# Fitting a helical minibinder to a DUF2442 domain

How can a binder satisfy a surface where charges and greasy patches sit side by side? This site on the DUF2442 domain-containing protein of Parerythrobacter jejuensis mixes acidic, basic and hydrophobic side chains across strands, loops and helices. Covering the nonpolar parts risks stripping water from polar groups that then need new partners.

Target sequence: MTSSENNAGTTIRNLRLVDGCIEAELTDGGLVSVPIAWYPRLARAEVEALNNWRLHPGGGGIRWPDIDEDLSLDGMRRGAPSPET

Starting binder, 94 residues: MSRKEEFKRLFKLFYELFLKINKELKSGGEPSEEDKDSVGSLLTALVALTQPERLSRFEARWKATKREGPEALRAFLNSSMAFYIQYYKENYEN

Predicted structure:
């Protein structure tokens, strides 16, 4: 067990796109990986729009402004797409 | 040849083939098996040059992608292009 039992302190430090996946590096050294295909807007996006991501303030999620898409760390950890898709 | 020069040569070839395949996918077509094999070889070379510890994971993901069809192929190639654009910035632009 890591010190990640208290999720209030674990946030996203960095992100990369690789091999069809979104990989989020966490502040506790962990990694969360989800397929891009789970997120239809990201799957259809152009390369420049995919690379233009930014962390939410506080590091709890990621926003792609050119695609109008947001992912939360909690959603990525559950391994589920957005509720309505 | 330096690692930077080798990367730029491989990336240029990948970019050219990426544009060809992407054009075919956008028109509702499918790339030839030859073009899929060529882009797979170029990506294998890029992984070997930049992140050799990922070769096994890359090969497994690429094999699965070829079986999953055009949407999976598009996502794989777009994320690969995005990755190597960022790789260049982080490793060679200063």
């Amino acid at each position: 067990m890591t010190s990640s039992e208290n999720n209030a302190g674990t946030t996203i430090r960095n992100l990369r796109l690789v091999d069809g996946c979104i990989e989020a590096e966490l502040t506790d050294g962990g990694l969360v990986s989800v397929p891009i295909a789970w997120y239809p807007r990201l799957a259809r996006a152009e390369v420049e729009a995919l690379n233009n991501w930014r962390l939410h303030p506080g590091g709890g999620g990621i926003r792609w402004p050119d695609i109008d898409e947001d992912l939360s760390l909690d959603g990525m950890r559950r391994g589920a797409p957005s509720p309505e898709t | 040849m330096s690692r930077k020069e080798e990367f730029k040569r491989l990336f240029k070839l990948f970019y050219e083939l990426f544009l060809k395949i992407n054009k075919e996918l956008k028109s509702g077509g499918e790339p030839s098996e030859e073009d899929k094999d060529s882009v797979g070889s170029l990506l294998t070379a890029l992984v070997a040059l930049t992140q050799p510890e990922r070769l096994s994971r890359f090969e497994a993901r690429w094999k699965a992608t070829k079986r999953e069809g055009p949407e999976a192929l598009r996502a794989f190639l777009n994320s690969s292009m995005a990755f190597y654009i960022q790789y260049y910035k982080e490793n060679y632009e200063n």

All structures and outcomes here come from computation, not measurement, and real binding may differ. Each step modifies the best design so far and is compared with it.

## Around the target's Asp19

Step 1. Suppose Arg54Met/Phe76Tyr were present. Would the binder be poorer?

Prediction: Yes, far poorer. On binder helix 3, Met54 gives up arginine's salt bridge to target Asp19. Tyr76 on helix 4 adds a hydrogen bond to that aspartate and binder Arg57 pairs with it, but these evidently cannot compensate.

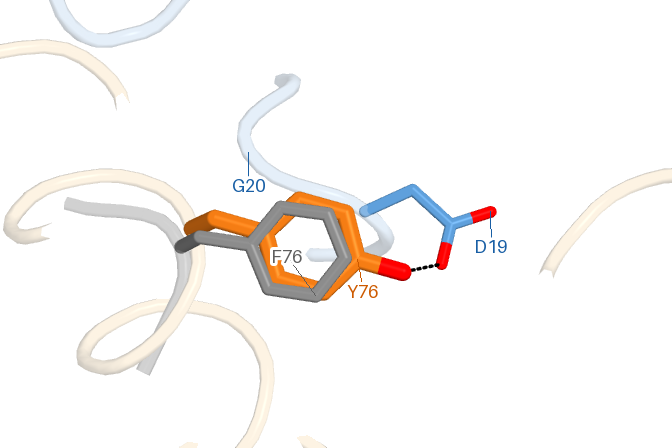
Phe76Tyr beside target Asp19 and Gly20, with the old side chain gray, the new one orange and target residues blue. Only one of the repeated predictions is pictured each time, with dashes for its possible hydrogen bonds; the text counts only contacts that most of the models share.

Step 2. Can you say what Phe58Arg/Ser79Ala does to the interaction?

Prediction: It loosens it greatly. Binder Arg58 settles against target Asp19, but Ala79 on helix 4 loses serine's packing on target Leu17 and hydrogen bond to the Gly20 backbone. Alanine may be too small, though neither substitution is tested alone.

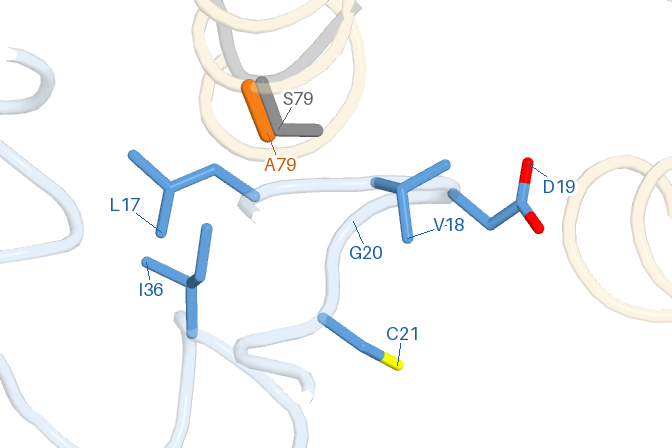
Ser79Ala among target Leu17, Gly20 and Ile36.

Step 3. Which binds more strongly, Gln51Glu/Phe83His or the best design so far?

Prediction: The variant appears stronger. In a binder loop, Glu51 turns a glancing contact with target Arg16 into a salt bridge. His83 on helix 4 leaves Arg16 but stays against target Val18. Charge pairing plausibly helps, though the credit cannot be divided. Both substitutions carry forward.

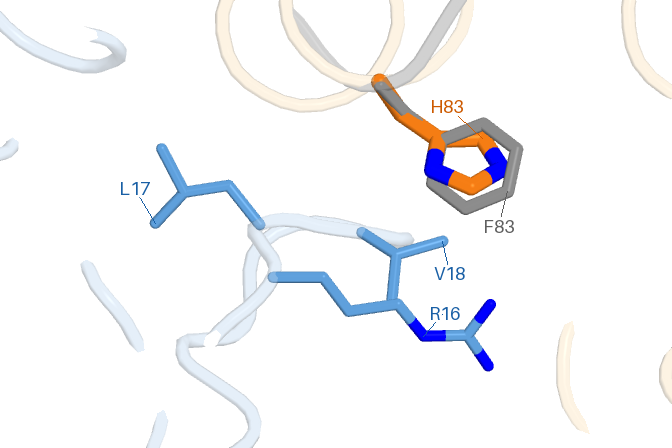
Phe83His beside target Arg16, Leu17 and Val18.

Step 4. What does Arg54Gly do to binding?

Prediction: It weakens binding. The binder loses a salt bridge to target Asp19 and packing on Val18, although its Arg61 now pairs with target Asp19 and Glu23. Glycine may also destabilize helix 3.

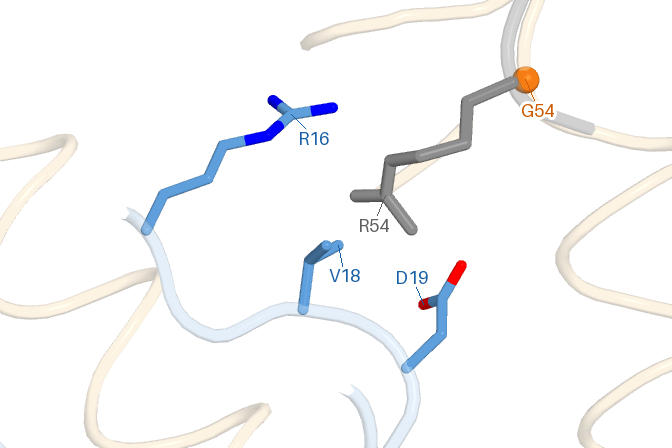
Arg54Gly near target Arg16, Val18 and Asp19.

Step 5. With Arg61Pro in place, would the binder be poorer?

Prediction: Yes. Binder Arg61 rests against target Asp19, which proline only grazes. Proline also lacks a backbone hydrogen bond donor and probably strains helix 3.

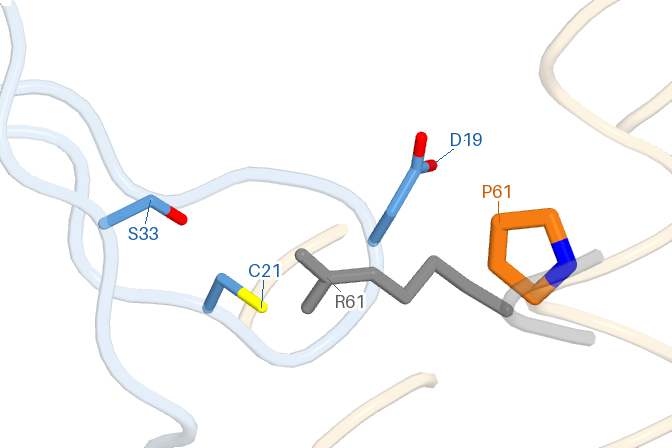
Arg61Pro near target Asp19, Cys21 and Ser33.

Step 6. How does Ala75Asp affect the interaction?

Prediction: Nothing notable happens; the interaction holds. On binder helix 4, alanine's packing against target Ile36 gives way to light contacts, and neighbouring Arg74 loses its salt bridge to target Glu46. Binder Ala82 regains target Leu17, perhaps offsetting this. The substitution is not kept.

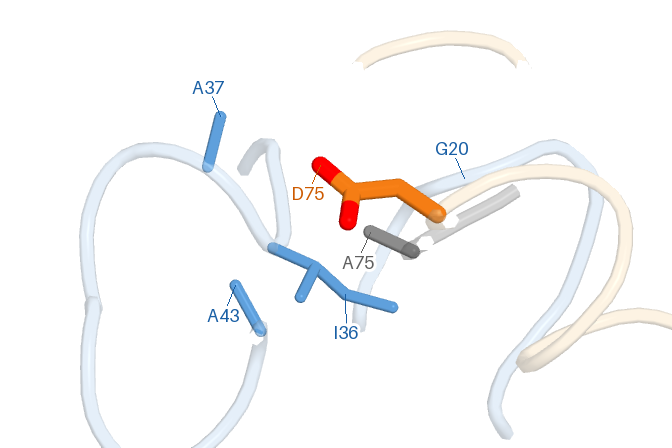
Ala75Asp near target Gly20, Ile36 and Ala43.

Step 7. How does Arg54Val/Arg57His rank against the best design so far?

Prediction: The variant binds far more weakly. The model cannot place it reliably, so its contacts are unknown. The replaced helix 3 arginines pair with target Asp19 and Glu23, suggesting that these acids need positive partners.

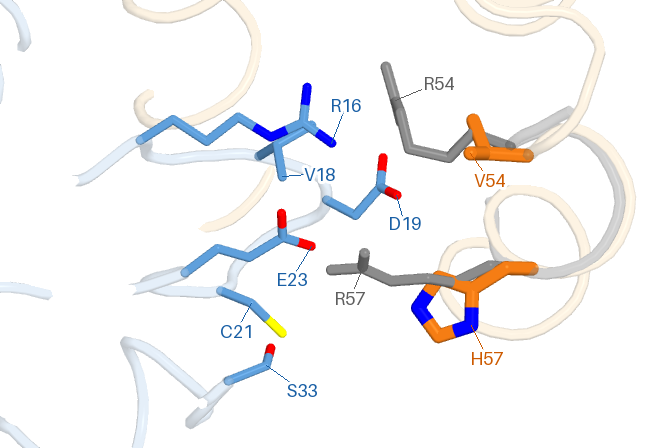
Arg54Val/Arg57His laid onto the earlier design's pose, near target Val18, Asp19 and Glu23.

## Helix 4 and its surroundings

Step 8. What does Ser79Asn do to binding?

Prediction: It strengthens binding. Serine hydrogen-bonds to the backbone of target Gly20; asparagine also reaches the backbones of Val18 and Cys21 and adds packing on Gly20. Binder His83 gains a bond to the target's Leu17 backbone. The larger side chain seems to fit this strand edge better, and it carries forward.

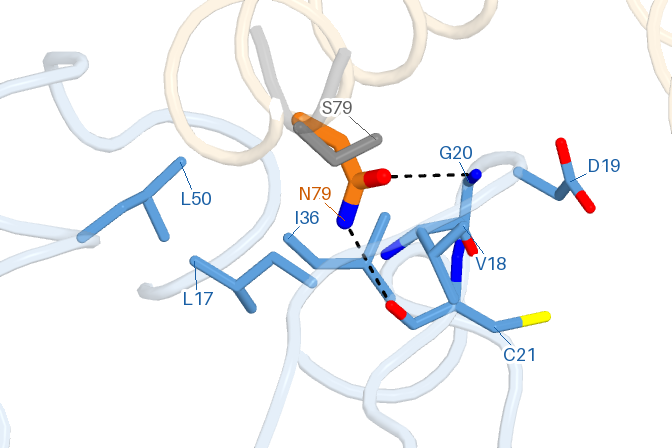
Ser79Asn against target Leu17, Val18, Gly20 and Cys21.

Step 9. Suppose the binder carried Phe58Leu. Would it be poorer?

Prediction: Yes. Either side chain merely brushes target Asp19, so the contacts do not explain the loss. The ring may help support binder helix 3.

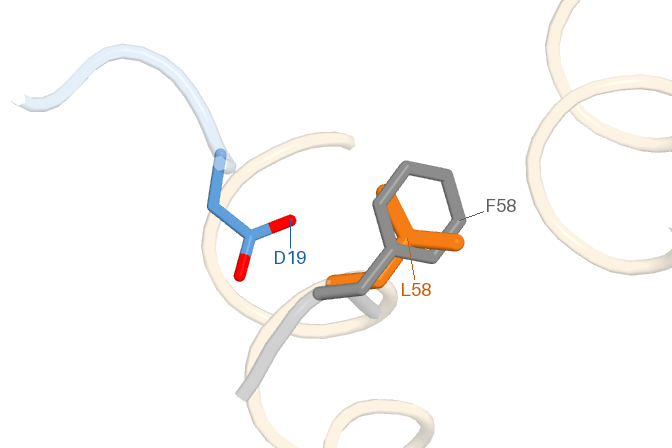
Phe58Leu near target Asp19.

Step 10. Can you say what Gln86Asn does to the interaction?

Prediction: The interaction holds. The shorter amide on binder helix 4 turns a faint contact with target Asn51 into a hydrogen bond, which may only replace one with water. Gln86 stays.

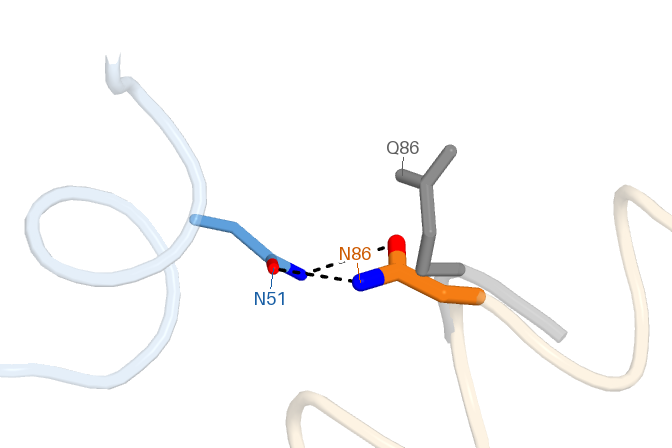
Gln86Asn beside target Asn51.

## Helix 3 facing the target's strands

Step 11. Which binds more strongly, Arg54Tyr/Arg74Gln or the best design so far?

Prediction: The best design so far, by a wide margin. The variant has no dependable placement. It removes the binder charges that pair with target Asp19 and Glu46, and either loss could contribute.

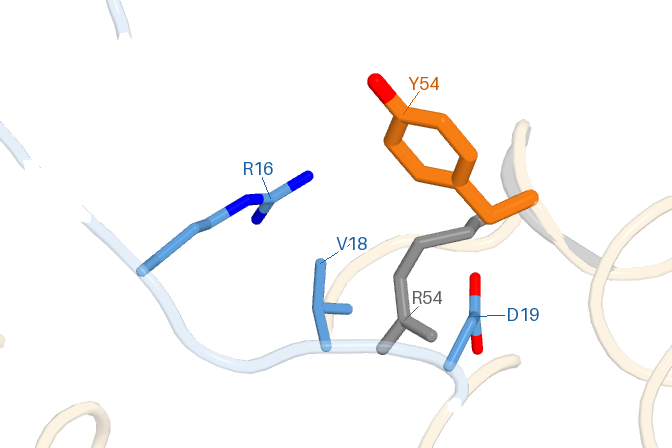
Arg54Tyr laid onto the earlier design's pose, near target Arg16, Val18 and Asp19.

Step 12. What does Arg54Tyr/Phe76Met do to binding?

Prediction: It weakens binding sharply, again leaving the pose uncertain. Binder Arg74 is intact this time, casting suspicion on Tyr54, but the variant also loses the Phe76 ring that covers target Asp19 and Gly20.

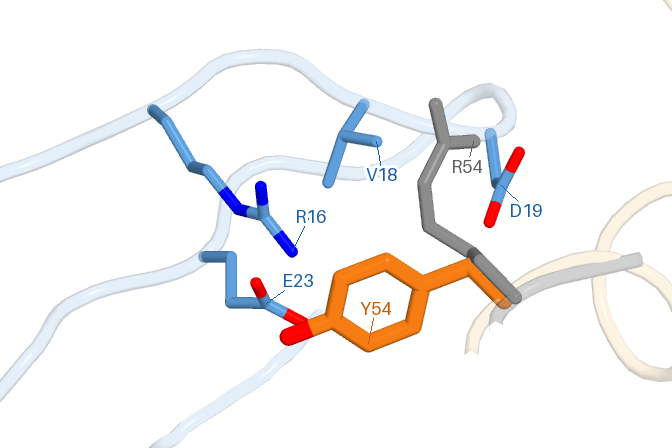
Arg54Tyr laid onto the earlier design's pose, near target Val18, Asp19 and Glu23.

Step 13. Would Glu51Trp/Arg54His make a poorer binder?

Prediction: Yes, much poorer. Binder Trp51 leans on target Arg16, while His54 hardly reaches target Asp19. Both salt bridges vanish, and aromatic contact appears to be no substitute.

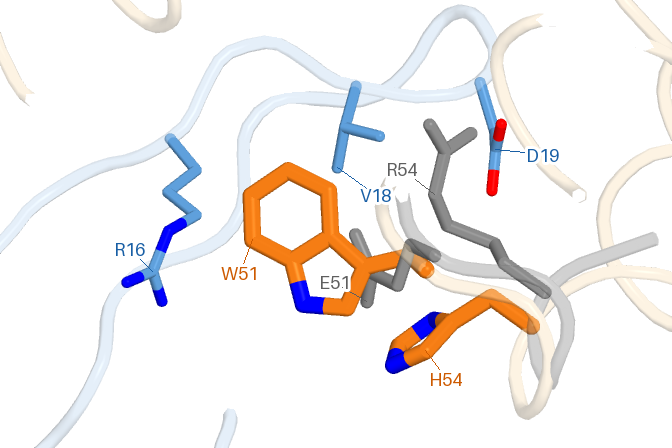
Glu51Trp/Arg54His facing target Arg16, Val18 and Asp19.

## The central patch and the rim

Step 14. How does Asn79Met affect the interaction?

Prediction: It stays about the same. Methionine gives up asparagine's hydrogen bonds to the target backbone but nestles against Leu17, Gly20, Cys21 and Ile36. Filling this space may therefore matter as much as bonding to it. The binder keeps Asn79.

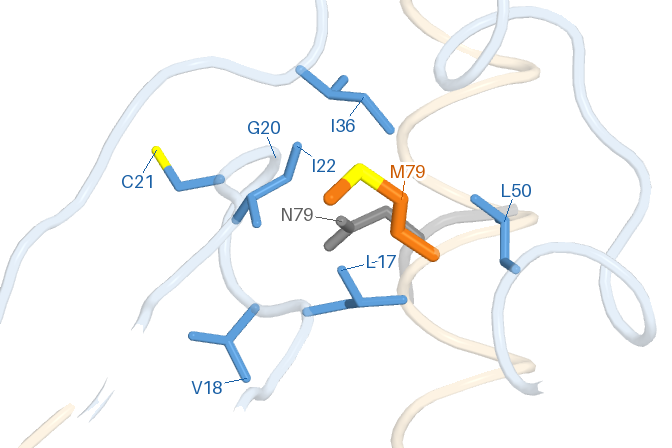
Asn79Met among target Leu17, Gly20, Cys21 and Ile36.

Step 15. How does Ile21Val rank against the best design so far?

Prediction: They look equivalent. Neither side chain on binder helix 1 makes lasting contact with the target, and losing a methyl group seems harmless. Ile21 stays.

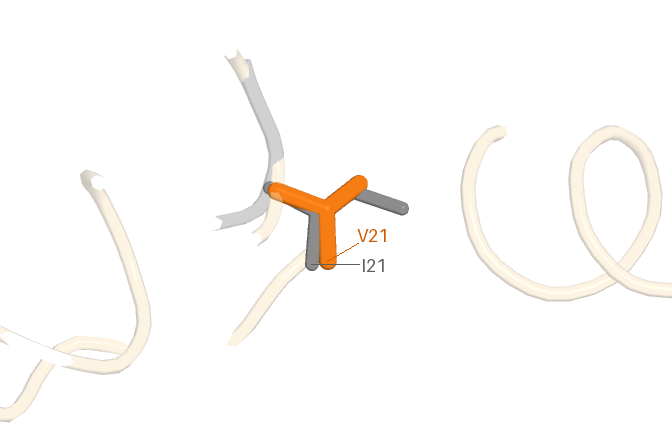
Ile21Val, with no target residue close enough to be drawn.

Step 16. What does Phe18Ile/Lys26Leu do to binding?

Prediction: It weakens binding. Binder helix 1 loses Phe18's light touch on target Val47 and Lys26's salt bridge to target Glu46, and neither replacement finds a partner. The lost charge is a plausible cause, but it is not isolated.

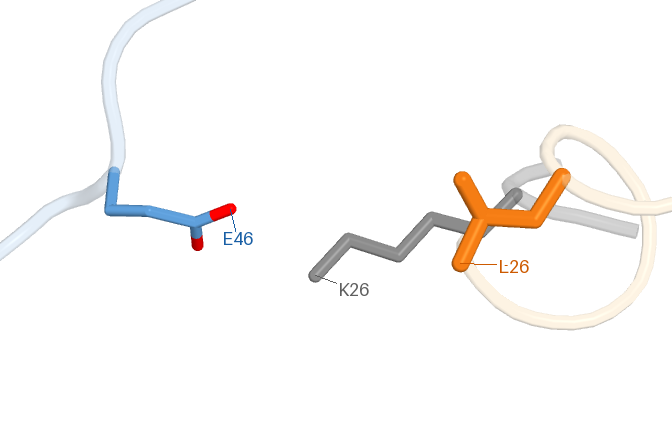
Lys26Leu near target Glu46.

Step 17. Suppose Arg61Ile/His83Ile were present. Would the binder be poorer?

Prediction: Yes, far poorer, with no trustworthy pose. Binder Arg61 lies against target Asp19 and Cys21, and His83 bonds to the target's Leu17 backbone. Isoleucine's branched, nonpolar side chain probably mimics neither arginine's reach nor histidine's bond.

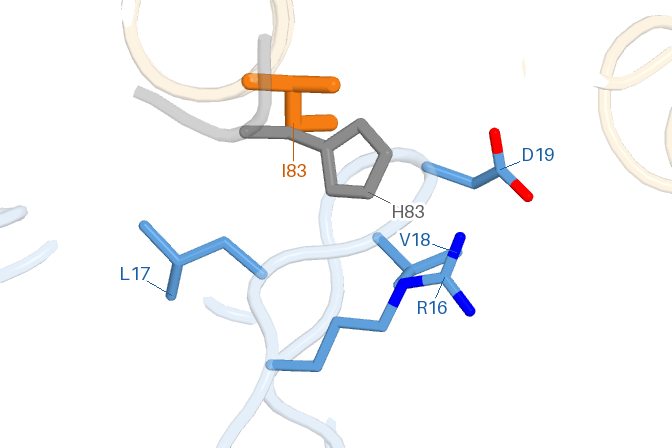
His83Ile near target Arg16, Leu17 and Val18.

Step 18. Can you say what Leu49Val/Ala75Gly does to the interaction?

Prediction: It tightens it. Position 49 on binder helix 2 makes no steady target contact either way, and Gly75 only skims target Ala43, where alanine packs. Binder Glu71 gains a salt bridge to target Arg44 and Phe18 settles on target Val47, while Arg74 releases target Glu46. A small repositioning may be responsible, but neither substitution can take sole credit. Both carry forward.

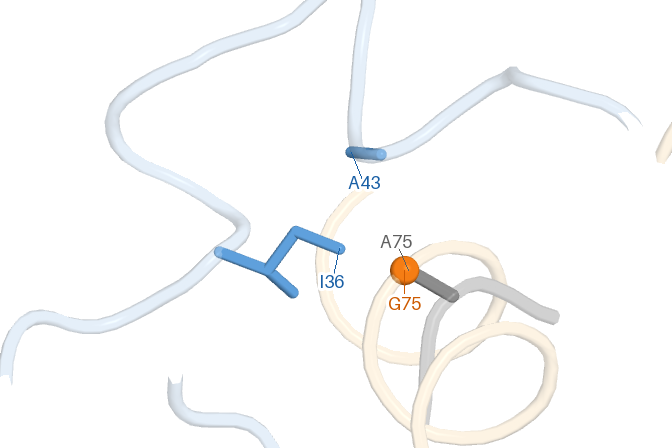
Ala75Gly near target Ile36 and Ala43.

Step 19. Which binds more strongly, Asn79Tyr/Met81Phe or the best design so far?

Prediction: The best design so far, by a long way; the variant cannot be placed with confidence. Rings replace binder Asn79, which fits against the target's strand edge, and Met81, which contacts target Val47. Either may be too bulky.

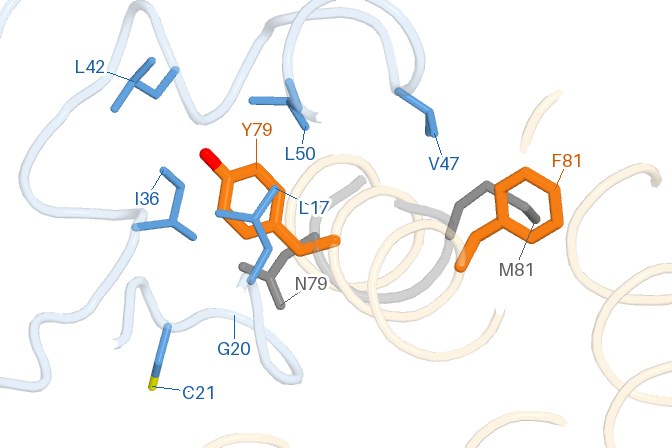
Asn79Tyr/Met81Phe near target Leu17, Cys21, Ile36 and Val47.

## What this target wants

The best design overall comes from step 18 and carries Leu49Val/Gln51Glu/Ala75Gly/Ser79Asn/Phe83His. Its modelled interface is confident, and it is predicted to bind far better than the start.

Final binder: MSRKEEFKRLFKLFYELFLKINKELKSGGEPSEEDKDSVGSLLTALVAVTEPERLSRFEARWKATKREGPEALRGFLNNSMAHYIQYYKENYEN

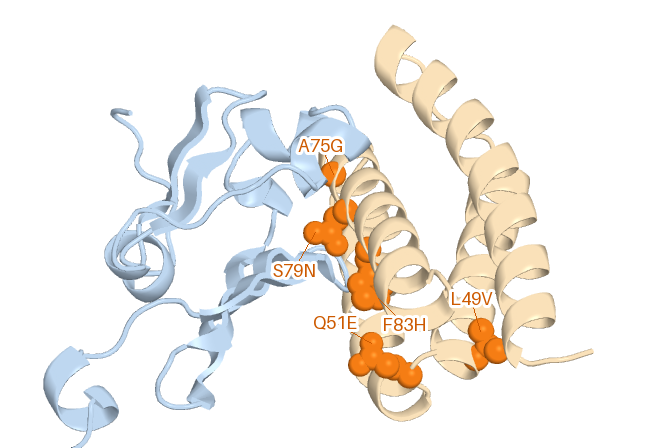
The whole final complex, with the target pale blue, the binder pale orange and side chains that differ from the start as orange spheres.

The predictions favor arginines at binder positions 54, 57 and 61, facing the target's acidic Asp19 and Glu23. Arg54 has the most support, since every variant replacing it fares worse, although only glycine is tried alone. Around this cluster, binder Glu51 meets target Arg16, Lys26 meets Glu46, and Glu71 meets Arg44.

On helix 4, they favor a medium-sized side chain at binder position 79, either asparagine to bond with the target backbone or methionine to fill the space. The best design also uses His83 at the strand edge, Phe76 over target Asp19 and Gly20, a tiny residue at 75, and Phe18 and Met81 against target Val47.

The predictions argue against neutralizing the helix 3 arginines, putting proline in that helix, or replacing binder Phe58 despite its slight contact. Alanine and tyrosine at binder position 79 also look risky, though each is seen only alongside another substitution.